# Substitutions in a nanobody designed against glucose-1-phosphate thymidylyltransferase

The target was glucose-1-phosphate thymidylyltransferase.

Target sequence: MHESATIEPSVHIIGPAYIGPCAVIRHGAYIREFSWICGGALVGHASETKHSILLPGAKAPHFNYVGDSVLGPDVNLGAGVKLSNLRNDGGEVHTRIGGERVATGLRKFGAILGEGCQLGCNAVTNPGVVLGAECMVMPNTTVTGVHSSNSTIR

Starting nanobody, numbered sequentially along the chain: QVQLVESGGGLVQPGGSLRLSCAASGSILRYYVRGWYRQAPGKQRELVAHILFNGLLLYADSVKGRFTISRDNAKNTVYLQMNSLKPEDTAVYYCNEQDVRDWLRNILGGRGYASWGQGTQVTVSS

In silico complex, binder last:
């Protein structure tokens, strides 16, 4: 934990976890194992992170679940956004990397969100979602699959 | 610049096992992705596995269940345990390191920087 980080009351941190310089962890956040909250990132009220990377400036500010995911720089999750990391059928999560289908090796894997993505309140991403840079997800939308940079998903 | 040195390649019979190592030295990235790639003769280099600095793992479907990527942070070394080897696993295996931002660019079709090792030959034949 970096000494310049701000940790509000009622935050619970389960190690191992990394909280970088000037990161902000607000009241009621739950930081679970293998979370990497990079410099200037924010995990806000009642948000939960688990085995995830929040790159600099990424924000999960209100009532978010971020599991087994990577949030690119300056990604913003609207209130209530949840990044689902477990398929309903219990099957292994797959995604695409550079056009190739890849296996995660585990039954849990969330989303990879490119830099600058803006997800509207109460949006949900299904396991294995990849968003390119600067995507916009409209509120209350269920996202599936891989989307190129600068897409609007509604 | 990071320096990456692969080792552990060799000749093995079908069904056999090998363990590859990738030792990193020099300017090691804090927010890294380490990966194993392979290139068979006449084919393009393909992803085998990634490990992100926080332990997240990705595997190509063709090696899932047979290969395991792991690391020893104290030695700055990433491993690839290859079990149940098949003739089609024959290739030169390379490790690389990318800053996670470059990795994001690369997986989205852009151009990100990566540092590469020299490669180690794996040959699976009866």
């Amino acid at each position: 934990m970096h000494e310049s980080a701000t940790i509000e009351p009622s935050v619970h941190i389960i190690g191992p976890a990394y909280i970088g310089p000037c990161a902000v962890i607000r009241h009621g956040a739950y930081i679970r194992e293998f979370s990497w909250i990079c410099g200037g990132a924010l995990v806000g009220h009642a948000s939960e992170t688990k085995h995830s990377i929040l790159l600099p400036g990424a924000k999960a500010p209100h009532f978010n679940y971020v599991g087994d995911s990577v949030l690119g720089p300056d990604v913003n999750l609207g209130a209530g956004v949840k990044l689902s990391n477990l398929r309903n059928d219990g099957g292994e999560v797959h995604t695409r990397i550079g056009g190739e289908r890849v296996a995660t090796g585990l039954r849990k894997f969330g989303a990879i969100l490119g830099e600058g993505c803006q997800l509207g309140c109460n949006a949900v991403t299904n396991p294995g979602v990849v968003l390119g840079a600067e995507c916009m997800v409209m509120p209350n939308t269920t996202v599936t699959g891989v989307h190129s940079s600068n897409s609007t998903i509604r | 610049q990071v320096q990456l040195v692969e080792s552990g390649g060799g000749l093995v019979q079908p069904g056999g096992s090998l363990r590859l190592s990738c030792a990193a030295s020099g300017s090691i990235l804090r927010y890294y992705v380490r990966g194993w790639y392979r290139q068979a003769p006449g084919k393009q280099r393909e992803l085998v596995a990634h490990i992100l600095f926080n332990g997240l793992l990705l595997y190509a479907d063709s090696v899932k269940g047979r290969f395991t990527i792991s690391r020893d942070n104290a030695k700055n070394t990433v491993y690839l345990q290859m079990n149940s080897l098949k003739p089609e696993d024959t290739a030169v295996y390379y490790c690389n390191e990318q800053d996670v931002r470059d990795w994001l660019r690369n997986i989205l079709g852009g151009r990100g920087y990566a540092s590469w090792g020299q490669g180690t030959q794996v040959t699976v034949s009866s």

All structures were predicted, and each outcome came from comparing computed interfaces rather than from measurement.

## 1. I107L

I107L, in CDR3, was predicted to be harmful. The isoleucine had rested against target I97 and I112 while its backbone hydrogen-bonded to that of target G98. With leucine the nanobody could not be placed reliably, suggesting that shape mattered here as well as hydrophobicity. The starting design remained the baseline.

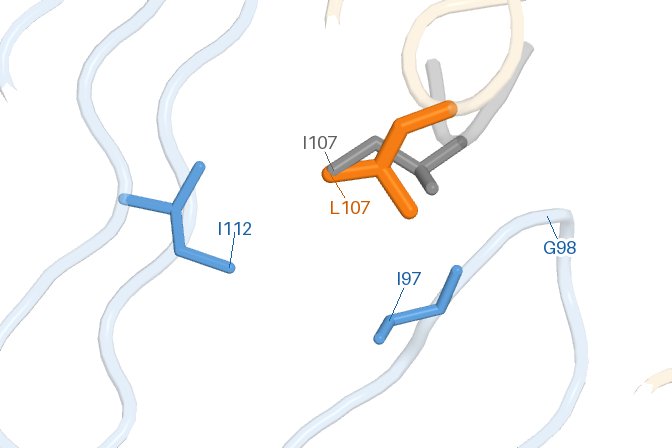
I107L with the old side chain in gray, the new one in orange, and target I97, G98 and I112 in blue. Throughout, dashed lines are the polar contacts of just the one model drawn; the description keeps to bonds found in a majority of the models.

## 2. L58W

Predicted affinity fell with the CDR2 substitution L58W. The leucine had lain against target T104 and F109, whereas the variant had no dependable binding mode. The indole may have been too bulky for that space.

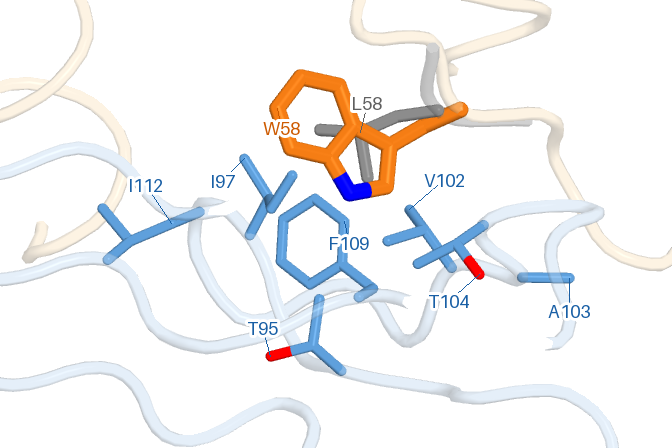
L58W among target residues including I97, T104 and F109.

## 3. L108F

L108F, in CDR3, gave a predicted loss. The leucine had sat on target G132, where the absence of a side chain lets a neighbour approach the backbone closely. The variant's placement was too uncertain to show what the ring did instead.

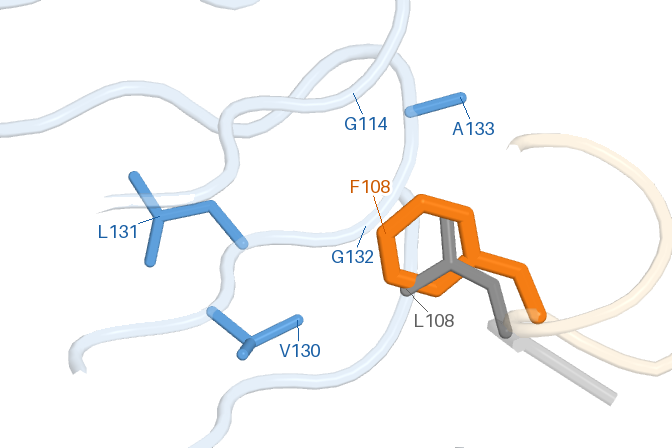
L108F near target V130, L131, G132 and A133.

## 4. L108K

Lysine at the same position, L108K, was predicted to be very harmful. The leucine's contact with target G132 gave way to an ill-defined complex. A charged amine probably suited this largely nonpolar stretch poorly, and leucine stayed.

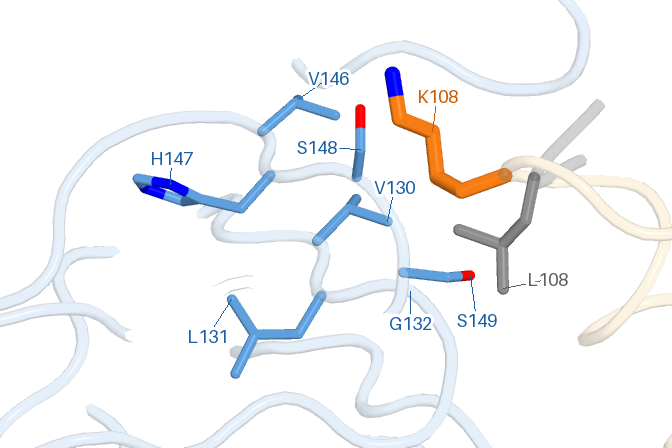
L108K with target V130, G132 and the V146 to S149 stretch.

## 5. Y59A

The CDR2 substitution Y59A brought a predicted gain and became the baseline. Alanine gave up the tyrosine's contact with target G105 but kept the main-chain hydrogen bond to target A103, which needs no large side chain. The ring was apparently dispensable, although the contacts did not explain why removing it helped.

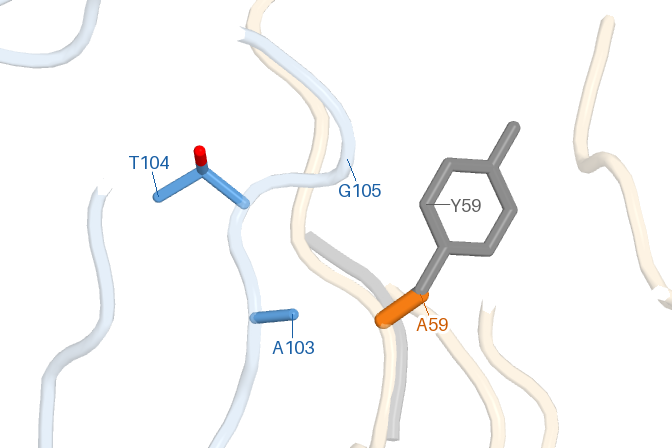
Y59A beside target A103, T104 and G105.

## 6. L52M

On the new baseline, L52M in CDR2 made predicted affinity fall sharply. Methionine kept the leucine's contact with target I53 and also reached V70. Elsewhere, binder L47 met target V102, and binder L108 left target V130, which it had touched in the baseline. These shifts did not account for so large a loss; perhaps branched leucine fitted better than a flexible chain.

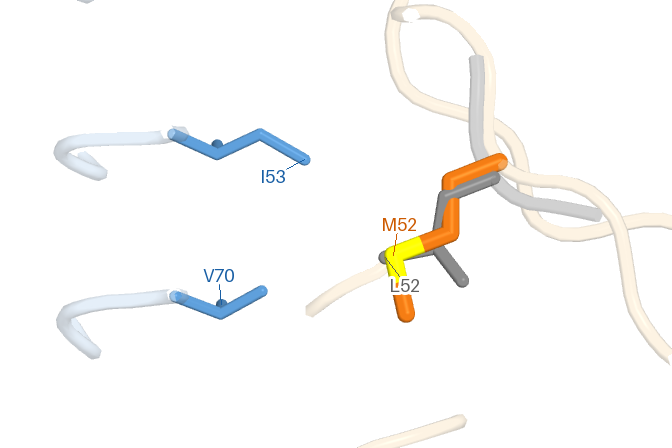
L52M with target I53 and V70.

## 7. L108F

Repeated with A59 in place, L108F was again predicted to be harmful. This time the ring could be located, touching target L131 as well as the leucine's partners, V130 and G132. However, neighbouring binder I107 lost contact with target I112, so the added bulk may have disturbed the loop's seating.

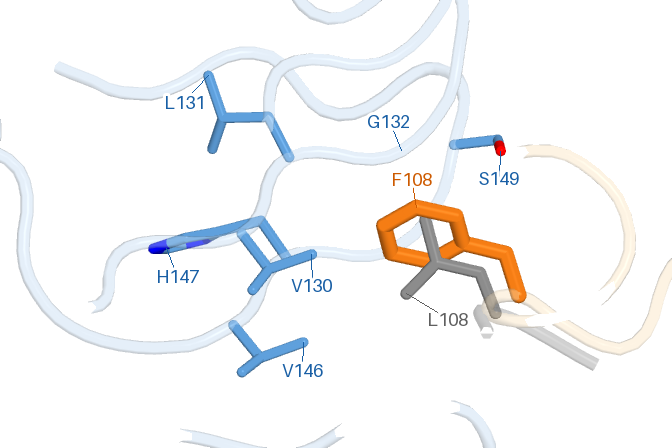
L108F with target residues including V130, L131 and G132.

## 8. R101P

A large predicted loss followed R101P in the binder's CDR3. The arginine had leaned on target P73, and no trustworthy arrangement emerged for the variant. Proline restricts the backbone and removes its amide hydrogen, so the cause could have been altered loop shape as much as the missing side chain.

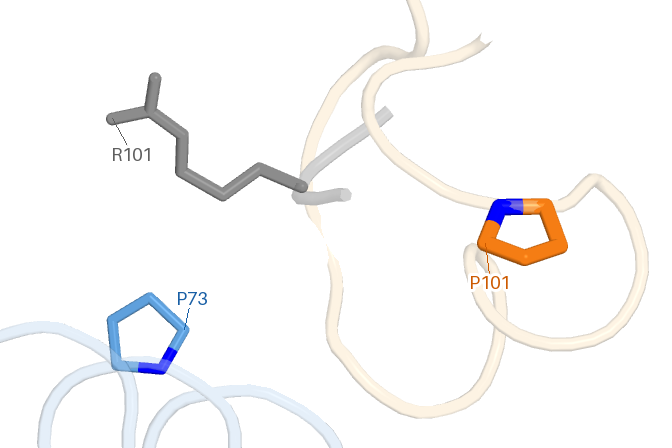
R101P laid onto the earlier design's pose, next to target P73.

## 9. L52R

L52R was predicted to be strongly harmful. It put a long, charged side chain where leucine had met target I53, and the model no longer settled on a convincing complex. Together with the methionine result, this suggested a site suited to a compact, branched hydrophobe.

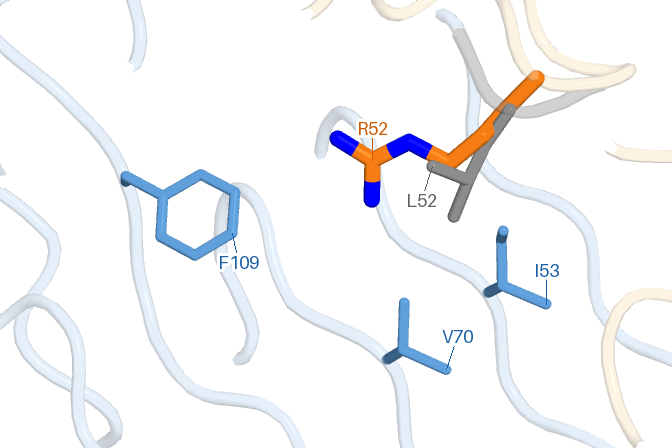
L52R near target I53, V70 and F109.

## 10. G55P

With G55P in CDR2, predicted affinity fell. Glycine had only grazed target H51, whereas proline pressed against it. In exchange, binder N54 lost its backbone hydrogen bond to that histidine, binder L56 lost its packing there, and binder L108 left target V130. Glycine's backbone freedom probably helped its neighbours reach the histidine.

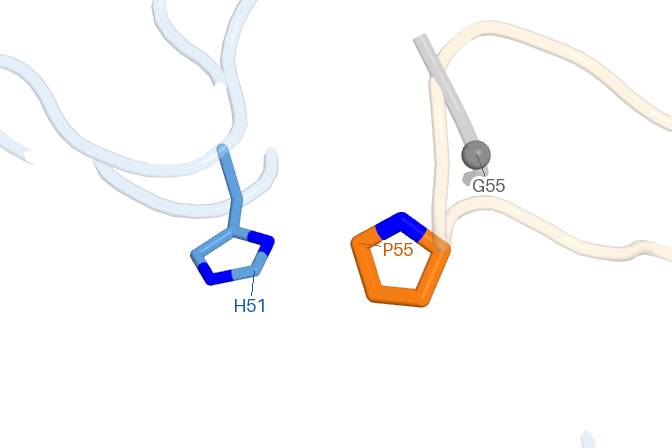
G55P beside target H51.

## 11. W103L

The CDR3 substitution W103L produced a large predicted loss. Tryptophan had made contact with target I112, and with leucine the nanobody's position became uncertain. The smaller side chain presumably could not cover this hydrophobic strand surface as the broad indole had.

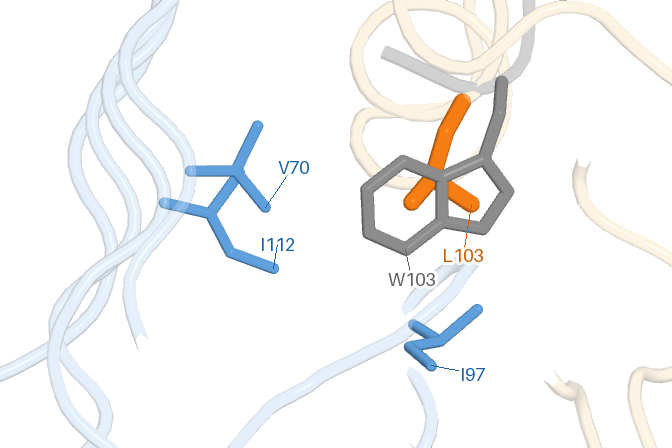
W103L with target V70, I97 and I112.

## 12. Y31I

In CDR1, Y31I was predicted to be harmful. Tyrosine had lain against target W36 and C38, but isoleucine merely brushed these and target L55. Binder W103 and L108 also lost their respective contacts with target I112 and V130. Isoleucine seemed to surrender the ring's packing while offering no polar interaction in return.

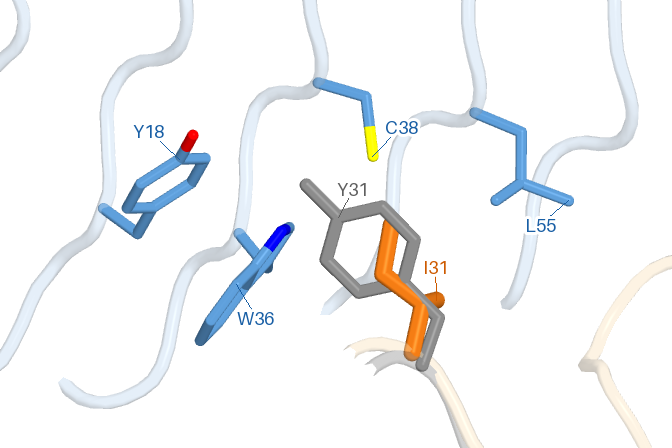
Y31I near target Y18, W36, C38 and L55.

## 13. R30E

Reversing a CDR1 charge with R30E gave a predicted loss. Arginine had hydrogen-bonded to target Y18, which the shorter glutamate scarcely reached. Binder D61 gained packing against target A103, while binder L56 lost contact with target D68. Reach toward the tyrosine was a plausible explanation, though length and charge changed together.

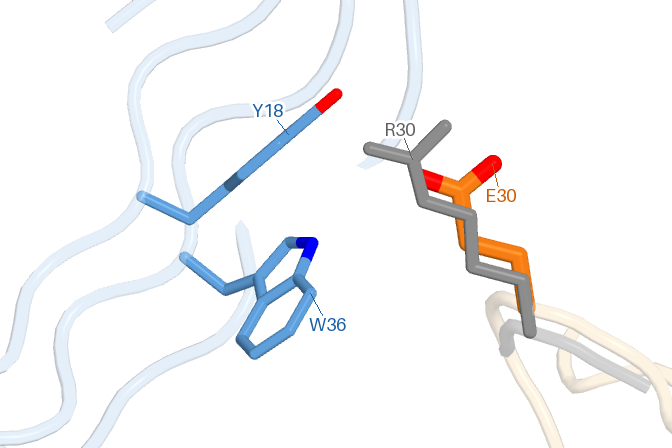
R30E with target Y18 and W36.

## 14. Y31E

Predicted affinity rose with Y31E, which joined Y59A in the baseline. Glutamate let go of target C38 but stayed against W36 and formed a hydrogen bond to it, a natural pairing for a carboxylate and an indole NH. Binder R30 also came to rest on that tryptophan, and binder W103 reached target V70. These additions apparently outweighed the loss of contact between binder L108 and target V130.

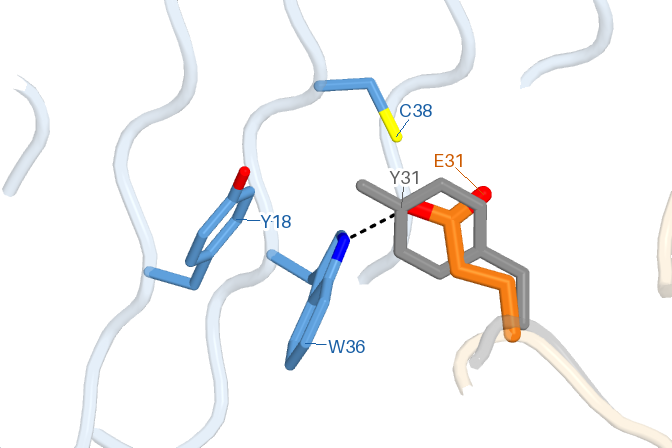
Y31E beside target Y18, W36 and C38.

## 15. F53M

F53M, in CDR2, was predicted to be helpful and was carried forward. Methionine touched target W36 and I53 just as phenylalanine had, and binder N54 regained packing against the tryptophan. A slimmer, more flexible hydrophobe may have covered the same patch while leaving its neighbour room.

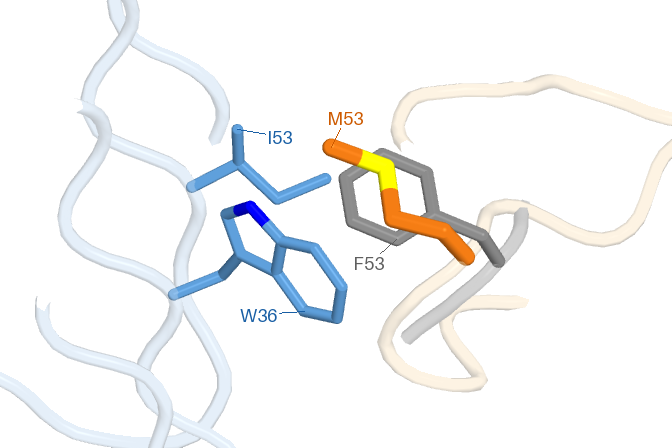
F53M with target W36 and I53.

## 16. E31Y

Restoring tyrosine through E31Y made predicted affinity fall, so glutamate stayed. In this baseline, glutamate touched target W36 without the earlier hydrogen bond. Tyrosine spread over target Y18, W36 and C38, but binder R30 lost its contact with the tryptophan. Glutamate's advantage may therefore have lain partly in accommodating the adjacent arginine.

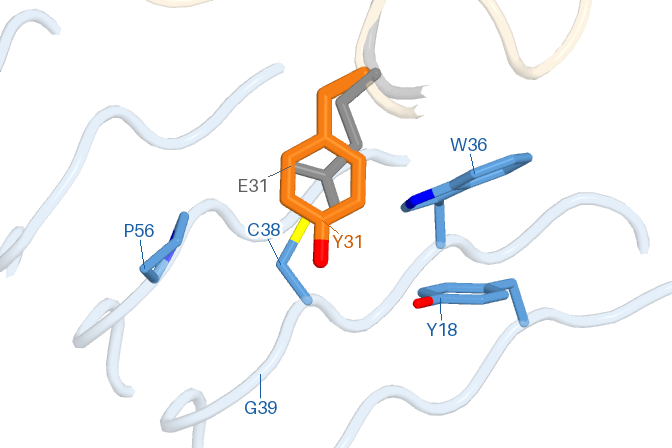
E31Y among target residues including Y18, W36 and C38.

## 17. G55M

G55M led to a large predicted loss. Where glycine had hardly reached target H51, methionine engaged F34, H51 and I53. Binder N54, however, lost its hydrogen bonds to the target's F34 backbone and H51, along with its packing against target W36. As with proline, a side chain here seemed to gain contact at the asparagine's expense.

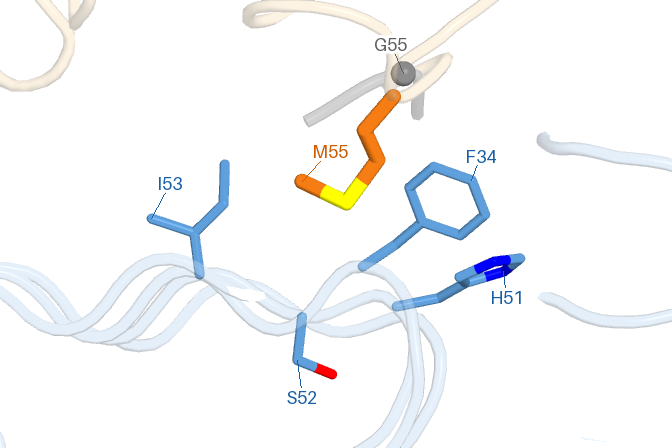
G55M with target F34, H51, S52 and I53.

## 18. N54H

Predicted affinity fell steeply with N54H in CDR2. Histidine kept the main-chain hydrogen bond to target H51, added one to that residue's backbone, and lay along target H51, S52 and I53. It lacked the asparagine's bond to the target F34 backbone and its contact with W36, and binder L56 came away from target H51 and D68. The small amide probably bridged this site in a way the ring could not.

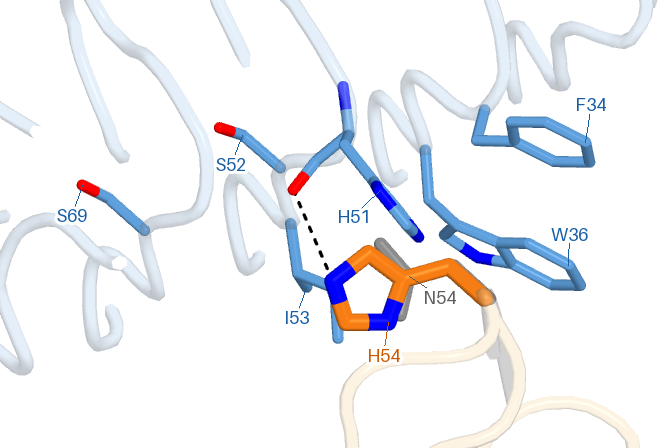
N54H among target residues including F34, W36, H51 and I53.

## The best design and what the predictions favored

The best design combined Y31E, F53M and Y59A, giving a large predicted gain over the start and a confidently modelled interface.

Final sequence: QVQLVESGGGLVQPGGSLRLSCAASGSILREYVRGWYRQAPGKQRELVAHILMNGLLLAADSVKGRFTISRDNAKNTVYLQMNSLKPEDTAVYYCNEQDVRDWLRNILGGRGYASWGQGTQVTVSS

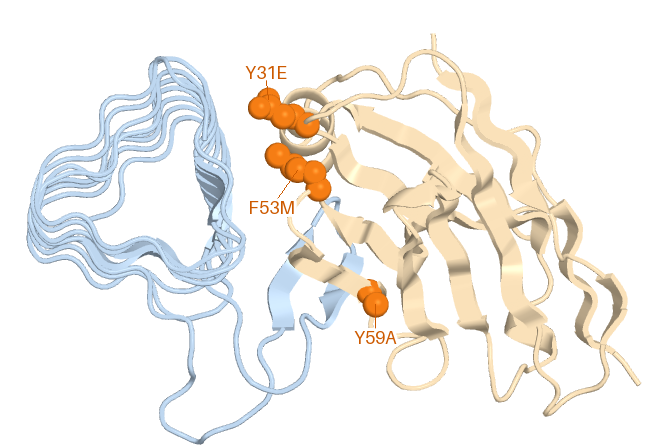
The whole final complex, with the target in pale blue, the binder in pale orange, and the side chains changed by Y31E, F53M and Y59A as orange spheres.

Around target W36, H51 and I53, the predictions favored a closely fitted CDR2: leucine at 52, flexible methionine at 53, asparagine's small amide at 54 and glycine at 55. In CDR1 they preferred a long arginine at 30, reaching target Y18 and W36, with glutamate beside it at 31.

Along target V70, I97, F109, I112 and G132, they favored the binder's original hydrophobes, L58, W103, I107 and L108. Alanine sufficed at 59, where the backbone made the hydrogen bond. Binder D61 and K64 formed salt bridges with target R101 and E92, respectively, but neither was varied, so their importance remained untested.

The predictions argued against positive charge at binder positions 52 and 108, proline at 55 and 101, larger rings at 58 and 108, and a smaller side chain at 103. A substitution that touched more of the target often lowered predicted affinity, particularly when its neighbours lost their own contacts.